The starting design is a 126-residue nanobody set against ArtM, an arginine transport ATP-binding protein from Promicromonosporaceae.

Target sequence: MNALVEVTAASRTHGTVQVLAPTSLCLGAGQGAAVVGANGAGKSTLLRLVAGTDTPTAGTVTVLGLAAVDARLRRRTQVSRLLGAAPTYPDLTVAEHLRLVEVAWGGHHPGPGVDEALAGAHLERVRDQYPGELSSGESQLFALALTLYRPAALVLLDEPEQRLDAVWRDVARRLVLAALDRGRTVLAATHDPGLRDALADRGPVVELAAPAR

Starting design: QVQLQESGGGLVMTGGSLRLSCAVSGRTSEAFAMAWFRQAPGKEREFVSGMELLVGYKYSADSVKDRFTISRDKTKNTVYLQMNSLKPEDTAVYYCAADVVFEFGEIPDEDDYDYWGQGTQVTVSS

Computed backbone of the complex, before any changes:
Amino acid sequence: MNALVEVTAASRTHGTVQVLAPTSLCLGAGQGAAVVGANGAGKSTLLRLVAGTDTPTAGTVTVLGLAAVDARLRRRTQVSRLLGAAPTYPDLTVAEHLRLVEVAWGGHHPGPGVDEALAGAHLERVRDQYPGELSSGESQLFALALTLYRPAALVLLDEPEQRLDAVWRDVARRLVLAALDRGRTVLAATHDPGLRDALADRGPVVELAAPAR
Amino acid sequence: QVQLQESGGGLVMTGGSLRLSCAVSGRTSEAFAMAWFRQAPGKEREFVSGMELLVGYKYSADSVKDRFTISRDKTKNTVYLQMNSLKPEDTAVYYCAADVVFEFGEIPDEDDYDYWGQGTQVTVSS
Repeated sequence: MNALVEVTAASRTHGTVQVLAPTSLCLGAGQGAAVVGANGAGKSTLLRLVAGTDTPTAGTVTVLGLAAVDARLRRRTQVSRLLGAAPTYPDLTVAEHLRLVEVAWGGHHPGPGVDEALAGAHLERVRDQYPGELSSGESQLFALALTLYRPAALVLLDEPEQRLDAVWRDVARRLVLAALDRGRTVLAATHDPGLRDALADRGPVVELAAPAR
Repeated sequence: QVQLQESGGGLVMTGGSLRLSCAVSGRTSEAFAMAWFRQAPGKEREFVSGMELLVGYKYSADSVKDRFTISRDKTKNTVYLQMNSLKPEDTAVYYCAADVVFEFGEIPDEDDYDYWGQGTQVTVSS
């Protein structure tokens, strides 16, 4: 078994309000999985449990061979995540953010290079702009591209298609598929049928039930 | 491994100043962030001020941001916390900490810091 993520009957309750019904999934190395369901079904909660930033009320979550909270601490270089607004440096351009990732990897970033990554994300025209100068769609695509540029084996994405029109959603789907083609493992919460269908060819689709009230 | 040693704590009157030092030794090329935390008696440890070491961005808790300044002397491999206008509420053990994993723009969670000093006591009297 080469599972990178193993969720076993994991649920989450805040006080008396269940926010995630018991959910199971198994995601092997190199697979992609889509998490789908209505708003409020617990998609973001499941991703936070896998990221180790929240703890299940019942059940277990194992990531990279450890309980998820331990993996968050001991496997940080192996996980990249977009689980909200991407933090950025306001005084660095779009291109400079990607170059900083290369520097942090000691100049041995496995690729693609900065120019190729920007081209794949359709961000060439804004390469010299700062994050505060981007449109909301450009900001979201930049956040996704930056998350994927960190060369971690496991990638966690919470609605990477949000705020994107149809053309940009296609770009986002292709970026995720390219990561999978490079052997990375992706768990994505999504409302986009195109991304769901693309991931369904690469691993499980997890449909969350509405949680009990 | 990275080793951290704090110094510069002590007793000071309200309104006074102290400068804390954190000497960094061992494998010095591995830290991407340094921070100061503090723990008052009976309270949880809290973030005070931190610095990302590749670009030099600095972050401070709102309660101290106009009074405390973090800085680094790369030639001495030392990180400082200049504490001005001290108040009795600043009384705590102050710890320096190092994070060896790069992440953009975030104040790392307390649990993300891999290396910690032993702490230095700061006491601010009325």

Every structure and binding outcome here is computed, not measured. Residues are numbered sequentially along each chain, without an antibody scheme.

The binder's CDR3 loop supplies most of the interface. Its F104 nestles in a largely hydrophobic target patch, while its acidic D99, E103, D109 and D112 form salt bridges among target R72, R76 and R81. CDR2 lies against target Y89, D91 and L100, and CDR1 touches target A104. This design is the first baseline.

## Design 1: F104I and D111E

In CDR3, F104 contacts target P87, Y89, H97, L100, V101 and L146, and D111 touches target L73. When F104I and D111E are modeled, the complex is stabilized, and this becomes the baseline. I104 keeps target Y89, H97, V101 and L146, and E111 keeps L73. A compact hydrophobic side chain may fit better, though neither change is isolated.

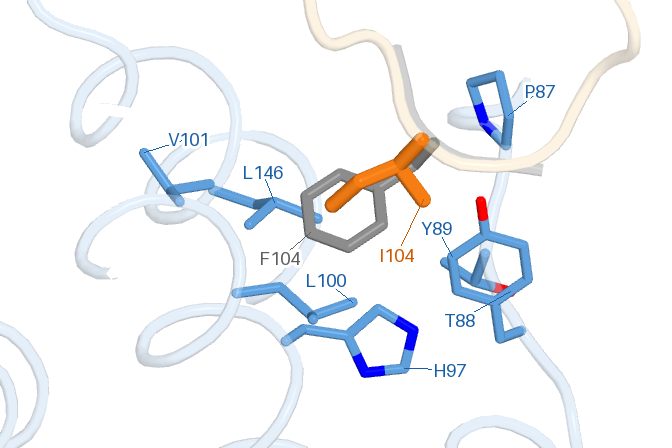
F104I among target residues including Y89, H97 and L146, with the old side chain gray, the new orange and the target blue. The close-ups each come from a single predicted structure, whose polar contacts are dashed; the text goes by what most predictions agree on, which may be fewer bonds.

## Design 2: F32K and F102L

F32 in CDR1 touches target A104, and F102 in CDR3 touches target L100, V101 and A104. With F32K and F102L, predicted binding is about as strong as in the baseline, which stays. K32 keeps target A104 and L102 keeps L100 and A104, perhaps preserving enough nonpolar contact.

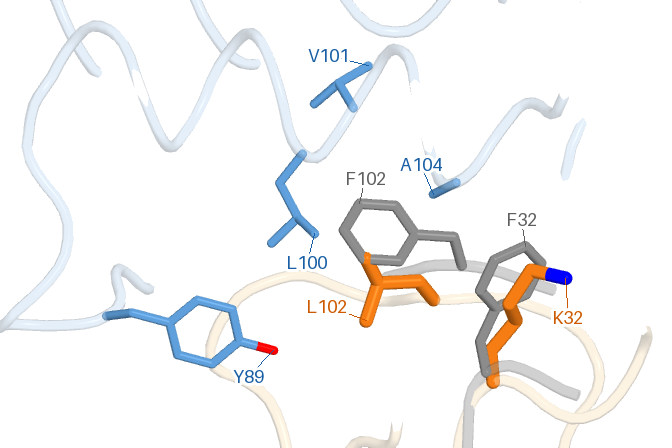
F102L and F32K beside target Y89, L100, V101 and A104.

## Design 3: Y57R and K58T

In CDR2, Y57 lies against target Y89, P90 and D91, hydrogen bonding to D91, while K58 makes no lasting contact. With Y57R and K58T, binding is expected to increase, and both carry forward. R57 touches target Y89, T58 stays free, and binder E52 gains a hydrogen bond to Y89. Positive charge near the acidic D91 may help, although no salt bridge appears in this model.

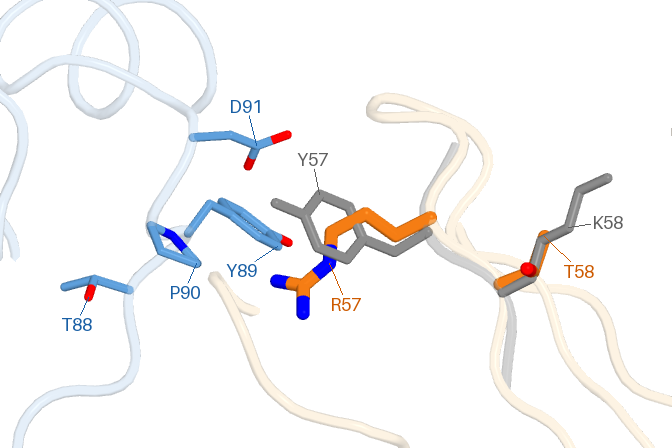
Y57R and K58T beside target T88, Y89, P90 and D91.

## Design 4: F32K and E52Q

Binder F32 touches target A104, and E52 in CDR2 hydrogen bonds to target Y89. Think of F32K with E52Q as a predicted upgrade, and the new baseline. K32 and Q52 only graze those partners, but binder I104 gains target P87 and T88. CDR3 may settle better, though neither change can be credited alone.

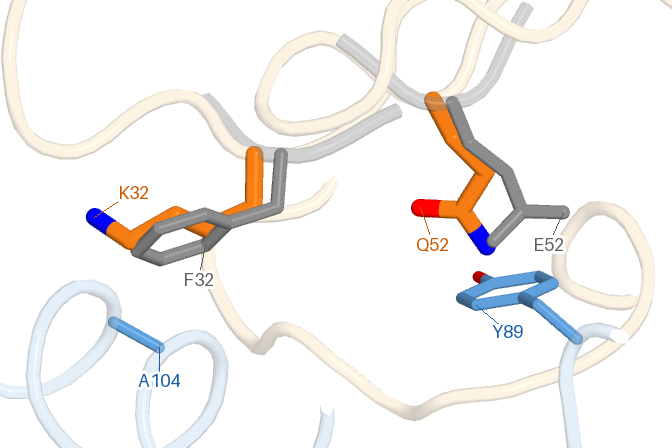
E52Q and F32K beside target Y89 and A104.

## Design 5: F102D and I104W

Binder F102 rests on target L100 and A104, and binder I104 on target P87, T88, Y89, H97 and L146. Between the baseline and this variant, the better predicted binder is the baseline, by far. The variant cannot be placed reliably. Charge against a nonpolar surface, an oversized ring, or both could be responsible.

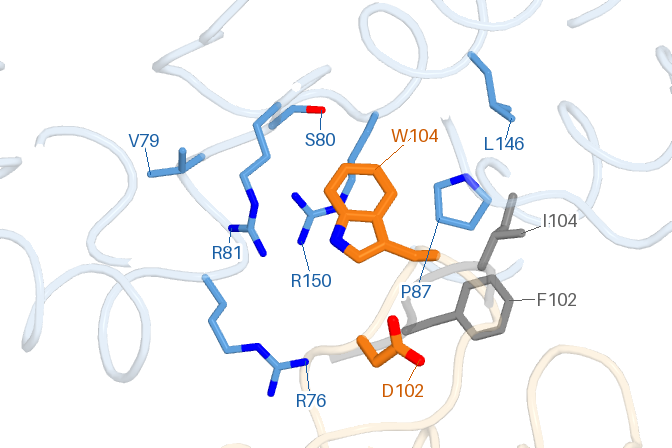
I104W and F102D laid onto the earlier design's pose, with target residues including R81, P87, L146 and R150.

## Design 6: F102K and G105L

Binder F102 covers target L100 and A104, and the backbone of nearby G105 hydrogen bonds to target Y89. The predicted effect of F102K with G105L is much weaker binding, so the baseline stays. No dependable arrangement emerges. Lysine may suit the nonpolar surface poorly, and replacing glycine may strain the loop.

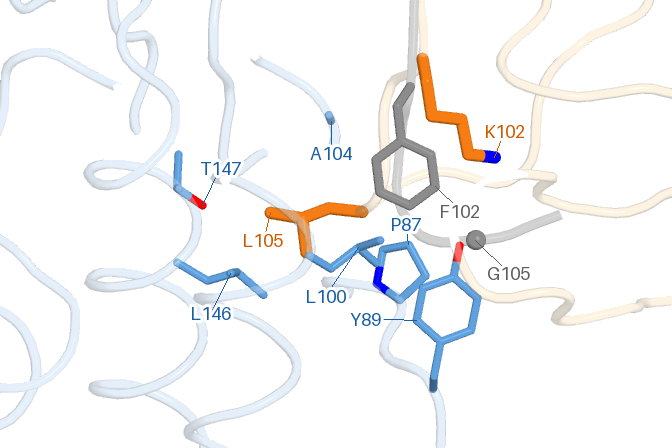
F102K and G105L with target residues including Y89, L100 and A104.

## Design 7: A31V and F102L

A31 in CDR1 has no regular partner, while binder F102 meets target L100 and A104. When A31V and F102L are modeled, the complex is destabilized, and neither is kept. L102 retains both partners and adds a backbone hydrogen bond to target R150. Binder I104 gains target L100 but loses P87 and H97, a shift that may explain the cost.

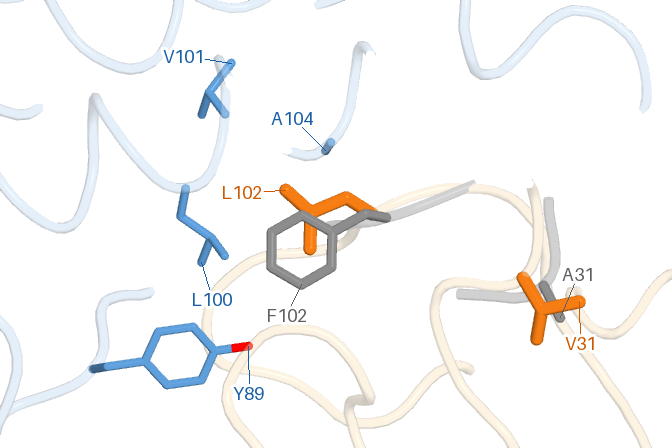
F102L and A31V with target Y89, L100, V101 and A104.

## Design 8: Q52F and I104M

Binder Q52 grazes target Y89, and I104 occupies the hydrophobic patch. With Q52F and I104M, computed binding is weaker than in the baseline, which stays. F52 finds no lasting partner, and M104 trades target P87 and T88 for L100. Poorer fit at either site may outweigh new salt bridges from binder E106 and D109 to target R81 and R72.

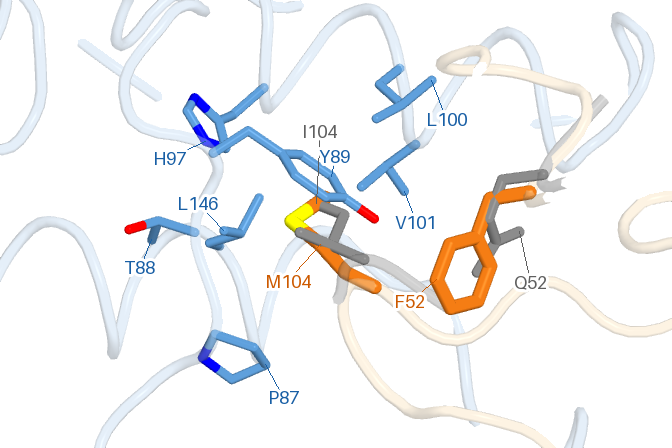
I104M and Q52F with target residues including P87, T88, Y89 and L100.

## Design 9: S29D and A31V

Neither S29 nor A31 in CDR1 consistently touches the target. With S29D and A31V, binding is expected to stay about level, and the baseline stands. The new side chains also lack partners, which probably explains the tolerance. This hints that F102L caused the loss in design 7, despite being tolerated in design 2.

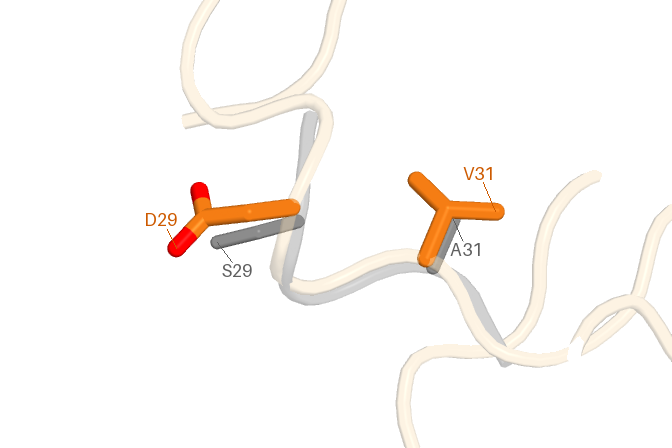
S29D and A31V, with no target residue near enough to draw.

## Design 10: R57H and F102K

In the current baseline, binder R57 touches target Y89 and forms a salt bridge with D91, while binder F102 covers target L100 and A104. Think of R57H with F102K as a large predicted downgrade, which is discarded. Its placement is uncertain. Lysine is again suspect, but a mostly neutral histidine would probably also forfeit the salt bridge.

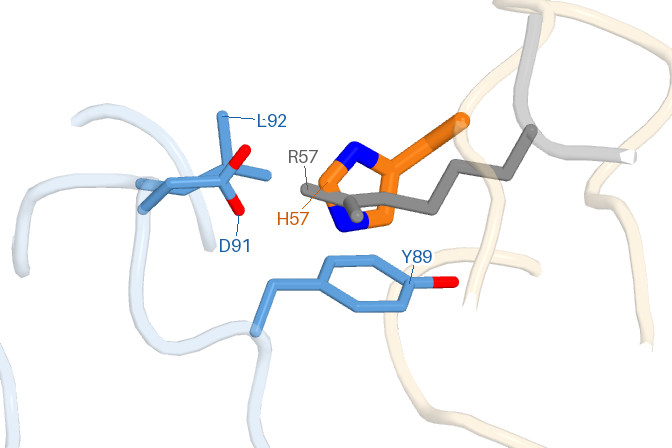
R57H beside target Y89, D91 and L92.

## Design 11: E30S and E106K

E30 in CDR1 and E106 in CDR3 lack stable target contacts. Of the baseline and this variant, neither is the better predicted binder, so the baseline remains. S30 stays free, K106 approaches the like charges of target R76 and R81, and binder D112 loses its salt bridge to target R72. The contacts do not explain why this is tolerated.

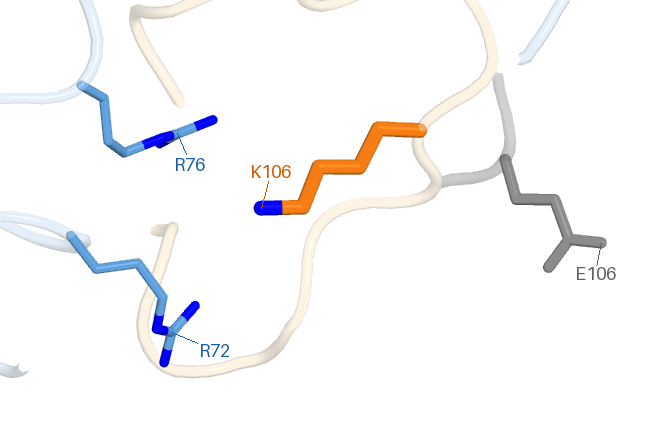
E106K with target R72 and R76.

## Design 12: I104Q and E111V

Binder I104 fills the hydrophobic patch, and E111 touches target L73. The predicted effect of I104Q with E111V is far weaker binding, and both are dropped. V111 keeps L73. Q104 keeps target Y89 and L146 and hydrogen bonds to the P87 backbone, but loses T88 and H97. Burying a polar amide probably costs more than that bond returns.

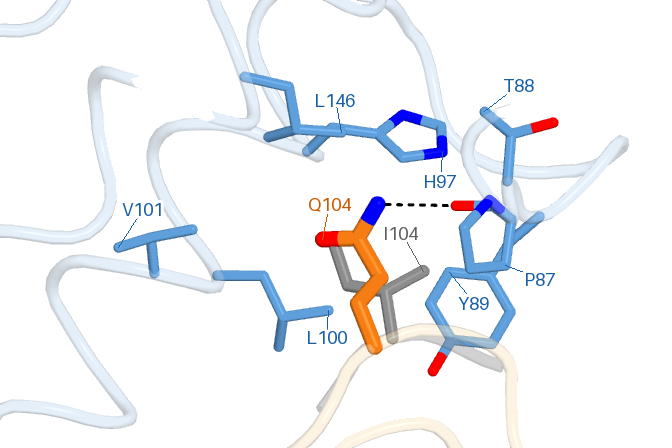
I104Q among target residues including P87, Y89, H97 and L146.

## Design 13: V101L and F102S

Binder V101 leans on target R76 and T77, and binder F102 on target L100 and A104. When V101L and F102S are modeled, the complex is greatly destabilized, and the baseline holds. No trustworthy placement results. Serine likely gives up hydrophobic contact, though leucine could also crowd its site.

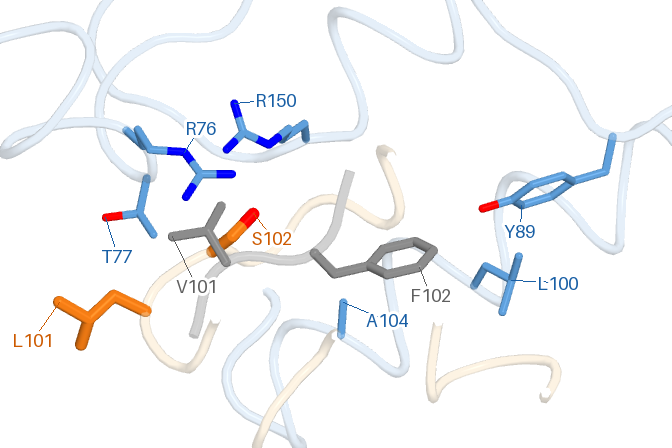
V101L and F102S laid onto the earlier design's pose, with target residues including R76, T77, L100 and A104.

## Design 14: E103S and D112S

Binder E103 forms a salt bridge with target R76. Binder D112 forms one with target R72 and has a backbone hydrogen bond to R76. With E103S and D112S, predicted binding is weaker than in the baseline, which stays. Both serines merely brush the target, suggesting that the lost charge pairing matters.

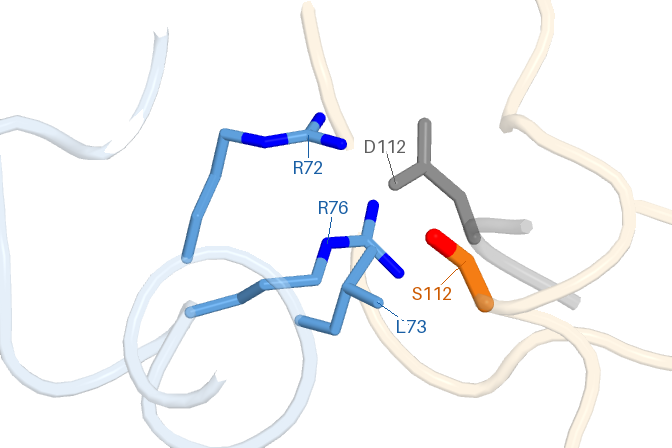
D112S beside target R72, L73 and R76.

## Design 15: Y59L and D112G

Y59 in CDR2 skims target Y89, and binder D112 engages target R72 and R76. With Y59L and D112G, binding is expected to decrease, so neither carries forward. L59 has no lasting contact, and G112 keeps only the backbone hydrogen bond to R76. Losing the acidic side chain is a plausible cause.

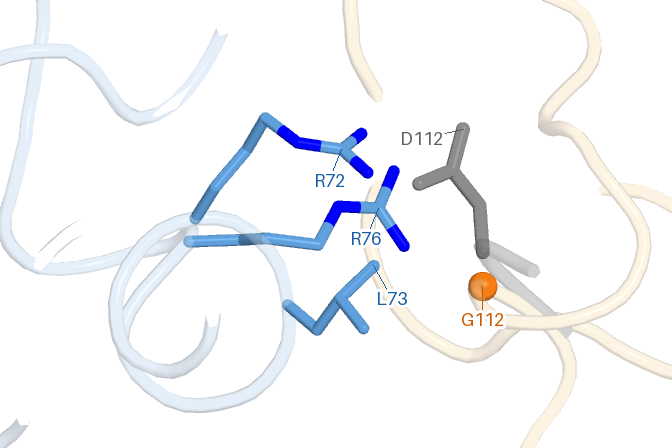
D112G beside target R72, L73 and R76.

## Design 16: D99E and D112E

In CDR3, D99 pairs with target R76 and D112 with target R72. Think of D99E with D112E as a predicted downgrade, leaving the baseline in place. Both salt bridges survive and others form, but binder E103 loses its bridge to R76 and binder I104 loses target P87. The longer side chains may displace the loop.

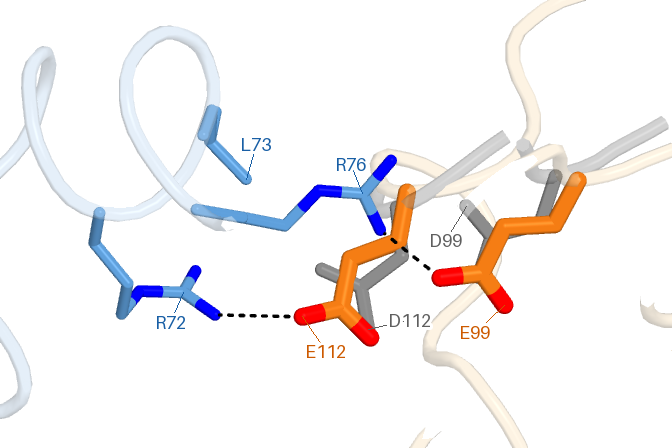
D112E and D99E beside target R72, L73 and R76.

## What the target wants

The best overall is design 4, which carries F32K, E52Q, Y57R, K58T, F104I and D111E. It is predicted to bind far better than the start, with moderate confidence in the modeled interface.

Final design: QVQLQESGGGLVMTGGSLRLSCAVSGRTSEAKAMAWFRQAPGKEREFVSGMQLLVGRTYSADSVKDRFTISRDKTKNTVYLQMNSLKPEDTAVYYCAADVVFEIGEIPDEEDYDYWGQGTQVTVSS

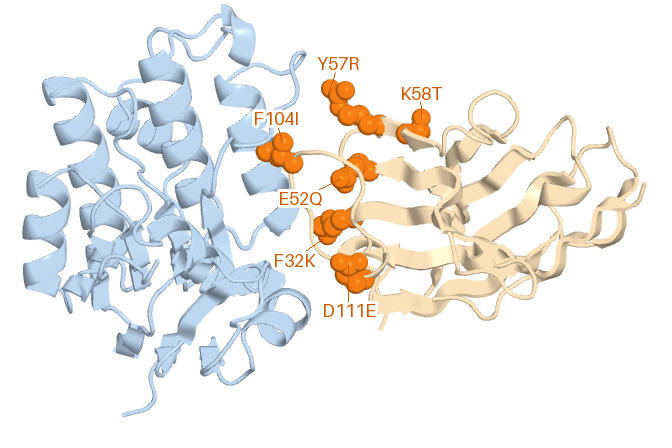
The final complex, with the target pale blue, the binder pale orange and side chains that differ from the start as orange spheres.

Because the changes come in pairs, preferences at single positions are inferences. The predictions favor a hydrophobic center in CDR3, with isoleucine at 104 against target Y89, H97 and L146, and phenylalanine at 102 against target L100 and A104. Leucine at 102 is tolerated only in some settings. The favored loop also keeps V101 against target R76 and T77, and G105 with its backbone bond to target Y89.

Around this center, the predictions favor complementary charges of suitable reach: binder D99, E103 and D112 facing target R76 and R72, and binder R57 near target D91. They disfavor charged or small polar residues at 102, tryptophan, methionine or glutamine at 104, and removing or lengthening the acid at 112. Binder positions 29 to 31 lie off the interface and appear to offer little gain.